Mutating a helical minibinder against a jacalin-type lectin domain

The starting design is a helical minibinder of 88 residues, and it has no settled place on its target: the model cannot position it with confidence. That target is a jacalin-type lectin domain-containing protein from a Solirubrobacterales bacterium, possibly just one domain of it. Every structure and verdict on binding here is computed, and none is measured.

Target sequence: MTLLATSFAIAARALYVHDEGRLRYIGSSGSLLREEGVATGTLPGQLQVHFFYSGASTTIKASFTIRGNGWSLSGEGRGTLNNPNSASPSFRGPMSITSGTGRYAHAHGKGELFGVFYRRRHYALTVQTLGQLHY

Starting binder: MKKLYIKLLKKVIEKIRSSDEAVKEGAKEMLNYLHQIFDAFKDEMTEEEQDFFLQAIVFFQREISLPPEEYDKELYIKAIKAAIKILE

Co-folded model of the target and the binder:
Amino acid sequence: MTLLATSFAIAARALYVHDEGRLRYIGSSGSLLREEGVATGTLPGQLQVHFFYSGASTTIKASFTIRGNGWSLSGEGRGTLNNPNSASPSFRGPMSITSGTGRYAHAHGKGELFGVFYRRRHYALTVQTLGQLHY
Amino acid sequence: MKKLYIKLLKKVIEKIRSSDEAVKEGAKEMLNYLHQIFDAFKDEMTEEEQDFFLQAIVFFQREISLPPEEYDKELYIKAIKAAIKILE
Repeated sequence: MTLLATSFAIAARALYVHDEGRLRYIGSSGSLLREEGVATGTLPGQLQVHFFYSGASTTIKASFTIRGNGWSLSGEGRGTLNNPNSASPSFRGPMSITSGTGRYAHAHGKGELFGVFYRRRHYALTVQTLGQLHY
Repeated sequence: MKKLYIKLLKKVIEKIRSSDEAVKEGAKEMLNYLHQIFDAFKDEMTEEEQDFFLQAIVFFQREISLPPEEYDKELYIKAIKAAIKILE
């Protein structure tokens, strides 16, 4: 009875997410590009992103973590570079939120990632997300 | 070459103003022009101007993915006008 009532009382919550991240390069190893910065918007916090790409491919994969006070969210995404030979290649693709801690311990979500690089400044200038989070 | 892009950007503004159905295509055209302008003129821009174009690229990329009822024509036009001003 009490366990069943608790389970039904923990019904999934939904949150529409619009986040923007400003990232700076902090290191690389082979195909791995590590960037960190600040996320603002619906889920504000410290943002870490590992981008994975090959020079022969226009595909980018990303794994990310957002950390707030007492919580974290992690996920992954992928995208295709638009204008890959440009000084400022951009990307767009699906993302998912796959885990979290604290208030988001049971989180999952879906959406899109968007971003742009400017290699001369060694950063993804902005990464934005649109999606829904269930927690 | 700047004068050509200014003409093209003004045409994008007119397209966005012409109908709600044209806004997505106008935004897609703007995104393409932002890449072209940045590639052509980045070495003539201040750091602040470069940052504007980079932020505009991701902005329009995100806006294109929104459902049409969430589009904000006036915001897009304002951003395009800001790009024109940098080129002038």

Each trial mutates the binder and compares it with the baseline, the best design up to that point.

Trial 1 makes p.Gln55Glu in the binder's third helix, which is expected to hurt. Glutamate keeps the shape of glutamine but adds a negative charge. Neither version docks convincingly, so no particular contact can be blamed.

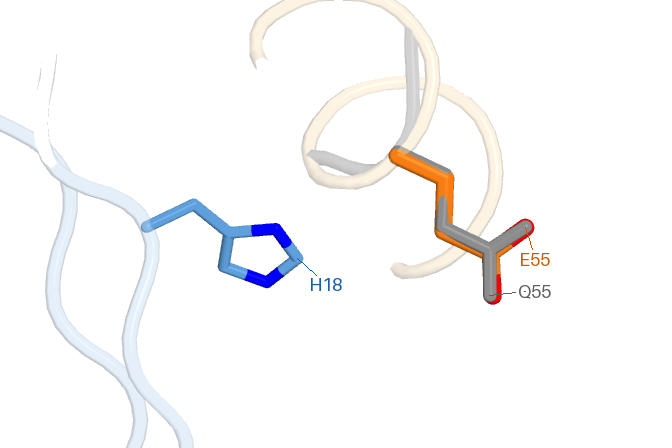
The site of p.Gln55Glu near target His18, with the old binder laid onto the new pose and, as in all close-ups, the old side chain gray, the new one orange and target residues blue. These views use one predicted model apiece and draw its polar contacts as dashes; only those that persist from model to model count as bonds in the text.

In trial 2, p.Arg62Thr is predicted to be harmful. A long, positive side chain on the third helix becomes a short, neutral one that branches close to the backbone and suits a helix less well. The pose remains uncertain, as does the cause.

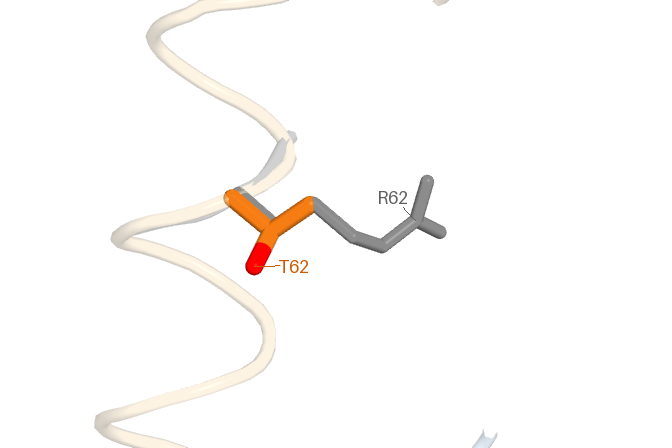
The site of p.Arg62Thr, with no target residue close enough to draw.

With p.Leu54Lys, trial 3 is expected to give a weaker binder. It replaces a greasy side chain on the same helix with a charged one, which is costly to bury. Without a trustworthy pose, there is no telling whether that matters here.

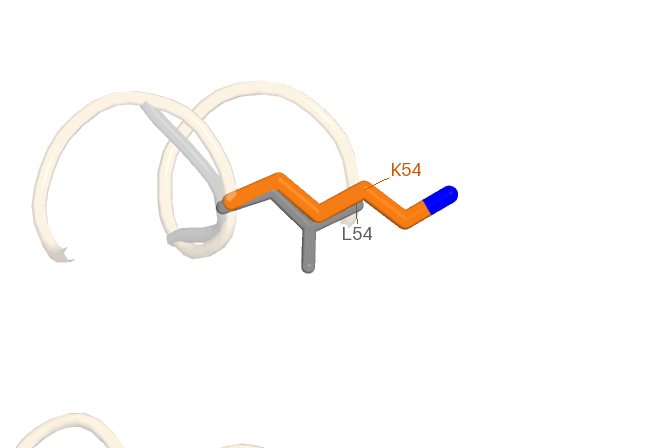
The site of p.Leu54Lys, with no target residue within drawing range.

Trial 4 tries p.Glu47Gln, and the result is less likely to bind, by the model. The mutation removes a negative charge near the start of the third helix while preserving size. There are no reliable contacts to compare.

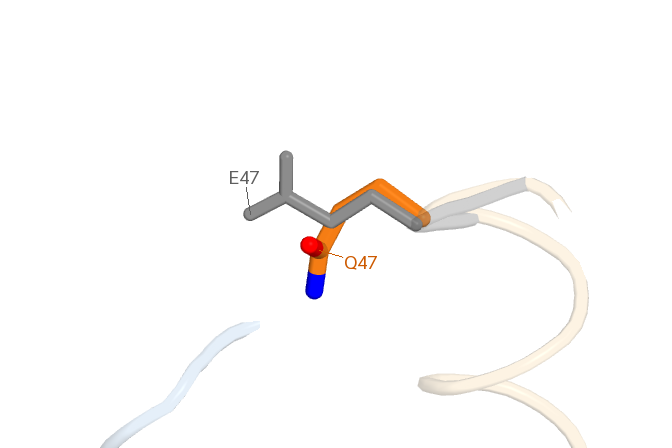
A close-up of p.Glu47Gln, without any nearby target residue.

Trial 5, p.Gln55Asp, is expected to reduce affinity. Aspartate is acidic, shorter than glutamine and less comfortable in a helix. The binder still finds no definite site, and neither acid tried at position 55 has helped this baseline.

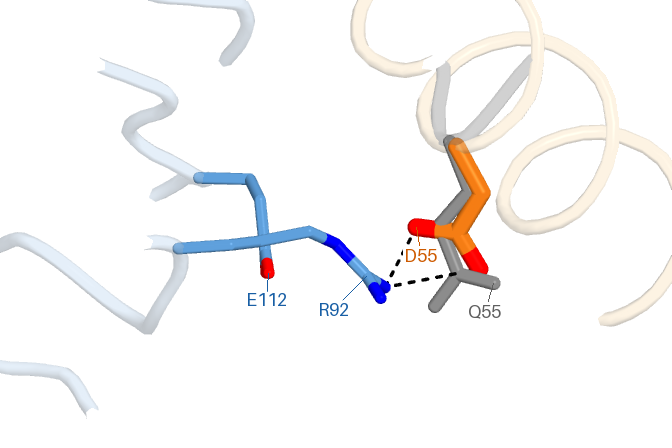
The site of p.Gln55Asp with target Arg92 and Glu112, the old binder laid onto the new pose.

Trial 6 combines p.Leu54Phe and p.Gln61Tyr, a pair predicted to be harmful. Two turns apart, the new rings give one face of the third helix more aromatic surface. Such rings often anchor interfaces, but no convincing interface forms here.

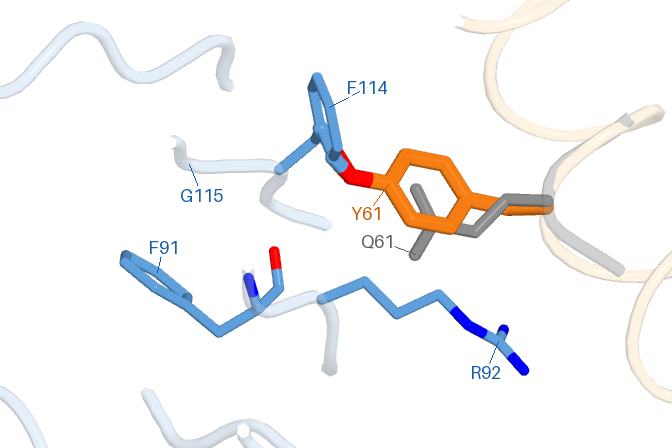
The site of p.Gln61Tyr with target Phe91, Arg92, Phe114 and Gly115, the old binder laid onto the new pose.

Together, p.Ile57Gln and p.Gln61Asn in trial 7 are expected to hurt. The first makes a hydrophobic position polar, and the second shortens an amide side chain. The placement stays unresolved, and the two effects cannot be separated. The starting design is still the baseline.

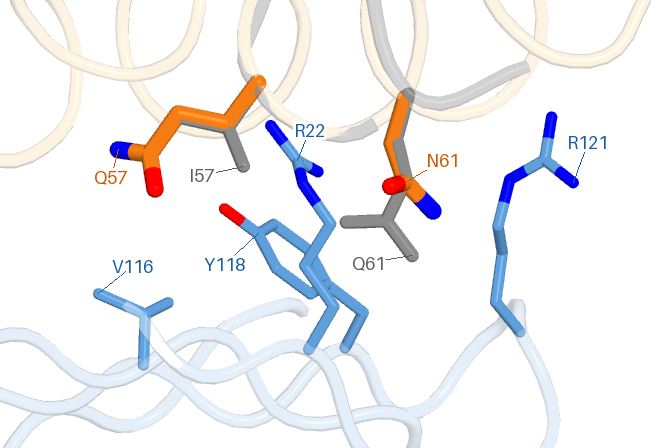
The sites of p.Ile57Gln and p.Gln61Asn with target Arg22, Val116, Tyr118 and Arg121, the old binder laid onto the new pose.

Trial 8 makes p.Leu66Thr in the loop after the third helix, and this design is more likely to bind, by the model. It now takes up a definite pose, with binder Thr66 resting against target Leu130. Threonine offers a methyl group for packing and a hydroxyl for water or polar partners, which may suit this spot better than leucine, though that contact hardly explains the whole pose. The mutation joins the baseline.

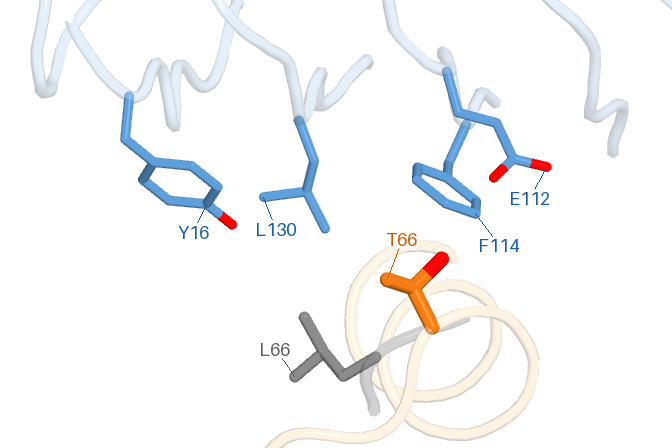
The site of p.Leu66Thr with target Tyr16, Glu112, Phe114 and Leu130.

In trial 9, p.Gln61Ser with p.Arg62His is expected to give a much weaker binder. In the baseline, binder Gln61 hydrogen-bonds to the backbone of target Phe91 and leans on Phe114. Binder Arg62 hydrogen-bonds to target His18 and Gln128 while lying against Phe114 and Leu130. Both replacements are shorter and may fall short of these partners. The pose becomes uncertain again, and either mutation could be responsible.

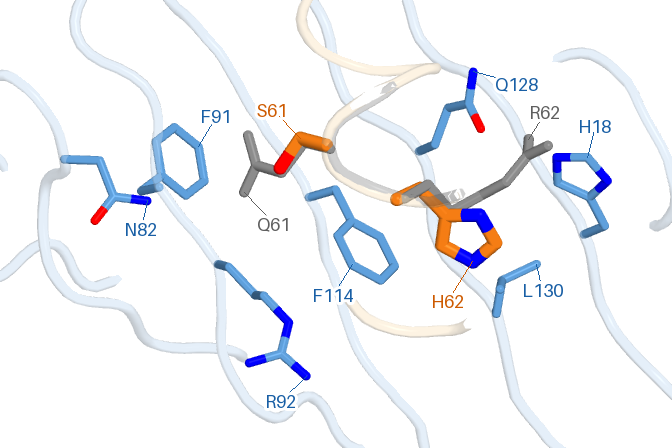
The sites of p.Gln61Ser and p.Arg62His, laid onto the earlier pose, with target His18, Phe91, Phe114, Gln128 and Leu130.

Trial 10 pairs p.Lys42Leu with p.Gln55Glu, and is expected to enhance affinity greatly. On the second helix, binder Lys42 touches target Ala87 and Tyr118 but brings its positive charge close to target Arg120. Leucine removes that repulsion and nestles against the arginine. At binder position 55, glutamine hydrogen-bonds to target Glu20 and touches Arg22. Glutamate gives up that bond and sits near Glu20's like charge, but forms a salt bridge with Arg22 and also meets Thr126.

Elsewhere, binder Glu47 gains a salt bridge to target Arg121, and binder Gln50 a hydrogen bond to target Tyr118. Binder Ser65 and Thr66 slip away from target Arg92 and Leu130. A better charge match to the target's arginines is a plausible explanation, but neither mutation can take the credit alone, especially as p.Gln55Glu was unfavorable on the starting design. Both are carried forward.

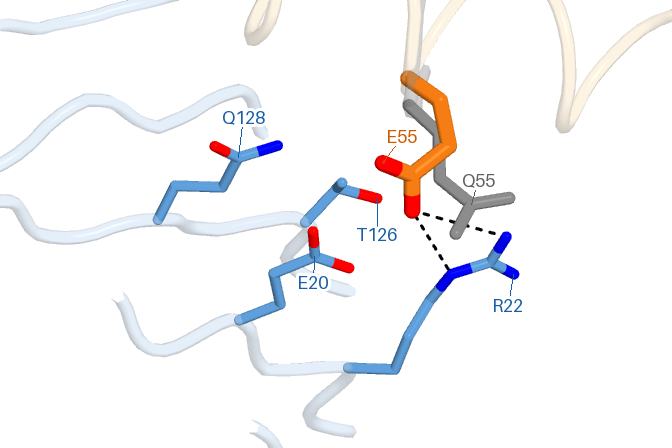
The site of p.Gln55Glu with target Glu20, Arg22, Thr126 and Gln128.

Trial 11 introduces p.Arg62Glu, predicted to be very harmful. Binder Arg62 has kept its hydrogen bonds to target His18 and Gln128 and its contact with Phe114 and Leu130. Glutamate is shorter, oppositely charged and unable to donate hydrogen bonds as arginine does. With it, the model no longer places the binder reliably.

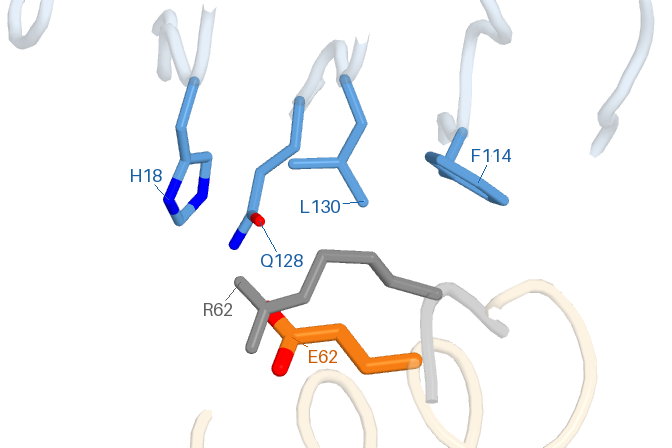
The site of p.Arg62Glu, laid onto the earlier pose, with target His18, Phe114, Gln128 and Leu130.

The design in trial 12, carrying p.Leu54Tyr, is far less likely to bind, by the model. Binder Leu54 fits against target Val116 and Tyr118, a hydrophobic patch on the strands. Tyrosine brings a rigid ring and a polar tip, and the pose loses its definition. The patch seems to prefer a compact, nonpolar partner.

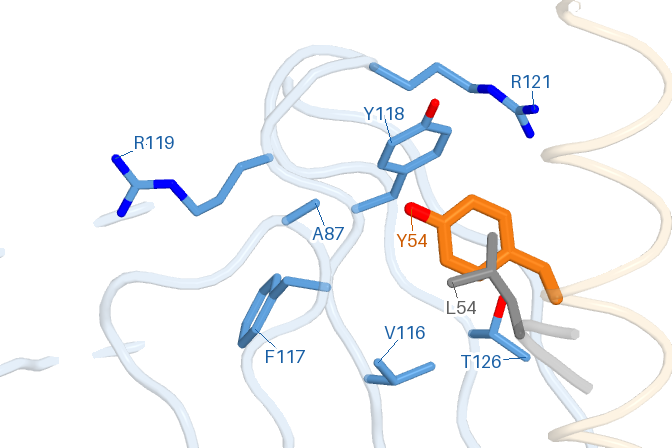
The site of p.Leu54Tyr, laid onto the earlier pose, with target residues including Val116, Phe117, Tyr118 and Thr126.

Trial 13 joins p.Asp51Gly to p.Ile64Thr, and is expected to hurt badly. Binder Asp51 forms salt bridges with target Arg22 and Arg121; glycine can make neither and also tends to loosen a helix. Binder Ile64 has no consistent contact with the target, though it may support the fold. The variant has no dependable pose. The lost salt bridges are the obvious suspect, but the pairing leaves that unproven.

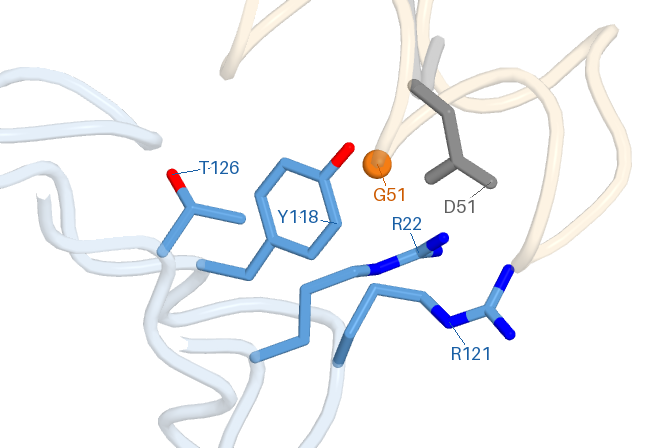
The site of p.Asp51Gly with target Arg22, Tyr118, Arg121 and Thr126.

For trial 14 the mutation is p.Arg62Val, and a much weaker binder is expected. Valine is nonpolar and short, so it cannot reproduce arginine's hydrogen bonds to target His18 and Gln128, and the docking again becomes uncertain. Threonine, histidine, glutamate and valine all lack arginine's reach and its guanidinium tip, which suggests that the site needs that combination.

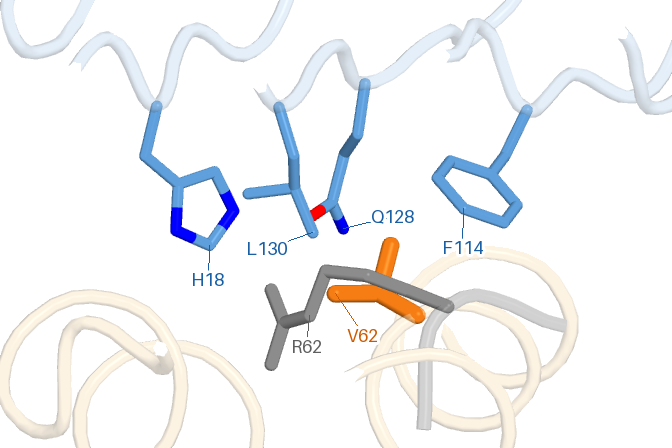
The site of p.Arg62Val with target His18, Phe114, Gln128 and Leu130.

Trial 15 tests p.Glu47Leu, which is expected to reduce affinity sharply. Binder Glu47 lies against target Arg121 and forms a salt bridge with it, whereas leucine only grazes that arginine. Glutamine was also unfavorable here on the starting design, so the negative charge is probably what counts.

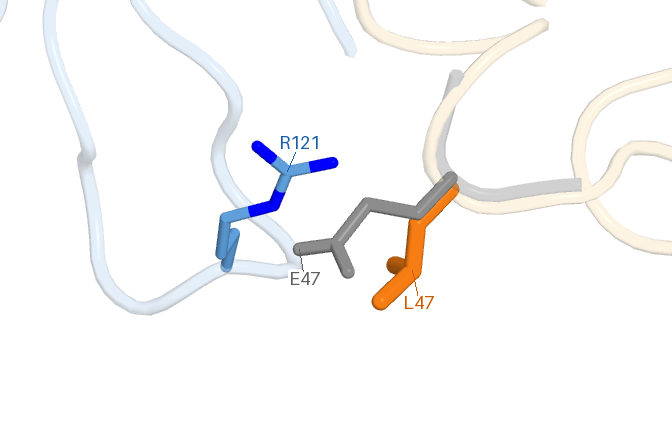
The site of p.Glu47Leu beside target Arg121.

In trial 16, p.Gln50Leu and p.Leu54Met are together predicted to be strongly harmful. Binder Gln50 hydrogen-bonds to target Tyr118 and Arg121, while leucine keeps only the packing against Tyr118. Methionine at binder position 54 retains target Val116 and Tyr118 and spreads to Phe117, Ala124, Leu125 and Thr126.

The surroundings shift too. Binder Asp51 exchanges its salt bridge to target Arg121 for one to Arg24, and binder Glu47 and Glu55 lose packing against target Arg121 and Thr126. Binder Leu42 reaches target Tyr118, and the backbone of binder Met45 bonds to target Arg121. Broader contact apparently fails to compensate for disturbing the polar network, although the blame cannot be divided between the mutations.

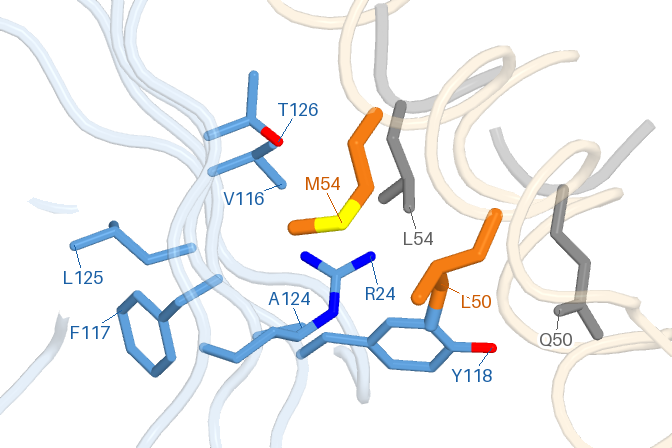
The sites of p.Gln50Leu and p.Leu54Met with target residues including Arg24, Val116, Tyr118 and Thr126.

Trial 17 makes p.Gln61Glu, which is expected to help. Binder Gln61 hydrogen-bonds to the backbone of target Phe91 and touches Phe114. Glutamate loses that bond and only brushes target Asn82, Ser90, Phe91, Arg92 and Phe114. Its charge may suit nearby Arg92, but no salt bridge appears, so the contacts do not explain the gain. The mutation is kept.

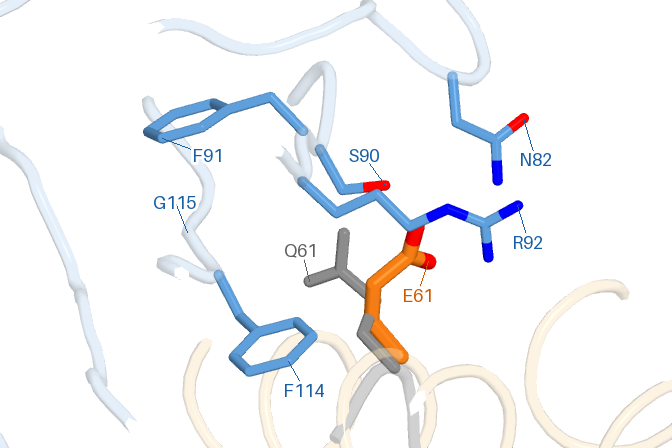
The site of p.Gln61Glu with target Asn82, Ser90, Phe91, Arg92, Phe114 and Gly115.

The best design overall carries p.Lys42Leu, p.Gln55Glu, p.Gln61Glu and p.Leu66Thr. It is expected to be a much stronger binder than the start, and its interface is modelled with confidence.

Final binder: MKKLYIKLLKKVIEKIRSSDEAVKEGAKEMLNYLHQIFDAFLDEMTEEEQDFFLEAIVFFEREISTPPEEYDKELYIKAIKAAIKILE

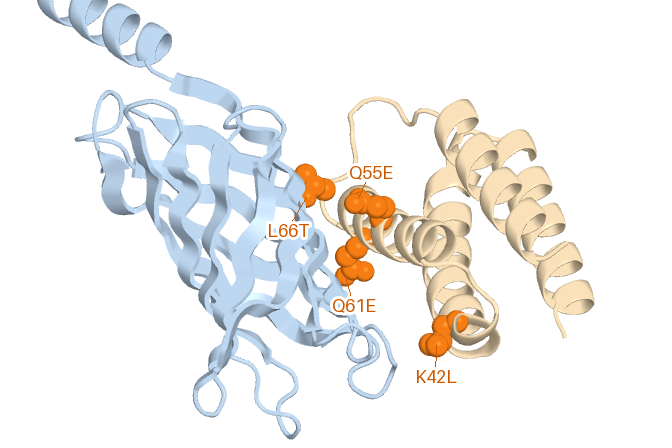
The whole final complex, with the target pale blue, the binder pale orange and the side chains that differ from the start as orange spheres.

Against this target, the predictions favor a helix laid across the strands with a nonpolar middle. Binder Leu54, Ile57 and Val58 cover target Val116, with Leu54 extending to Tyr118 and Val58 to Phe114. Leucine is preferred at 54, and every design replacing it fares worse. At one end, binder position 62 needs arginine to reach target His18 and Gln128. Beyond it, small hydroxyl side chains fit: in the final complex, binder Ser65 hydrogen-bonds to target Arg92, and binder Thr66 bonds to target Glu112 while touching Leu130. Glutamate is favored at 61, for unclear reasons.

At the other end, the predictions favor acids facing the target's arginines: binder Asp51 with Arg22 and Arg121, Glu55 with Arg22, and Asp43 with Arg120. Glu47 is worth keeping, although its salt bridge is not among the final contacts, as is Gln50, which bonds to target Tyr118 and Arg121. On the second helix, Leu42 offers target Arg120 a neutral surface, while binder His35, Phe38 and Asp39 meet the target between Asn83 and Ser90, though these three are never mutated. The predictions argue against a positive charge beside target Arg120, aromatic bulk at binder position 54, a shorter side chain at 62, and trading the polar partners of target Arg121 for hydrophobic ones.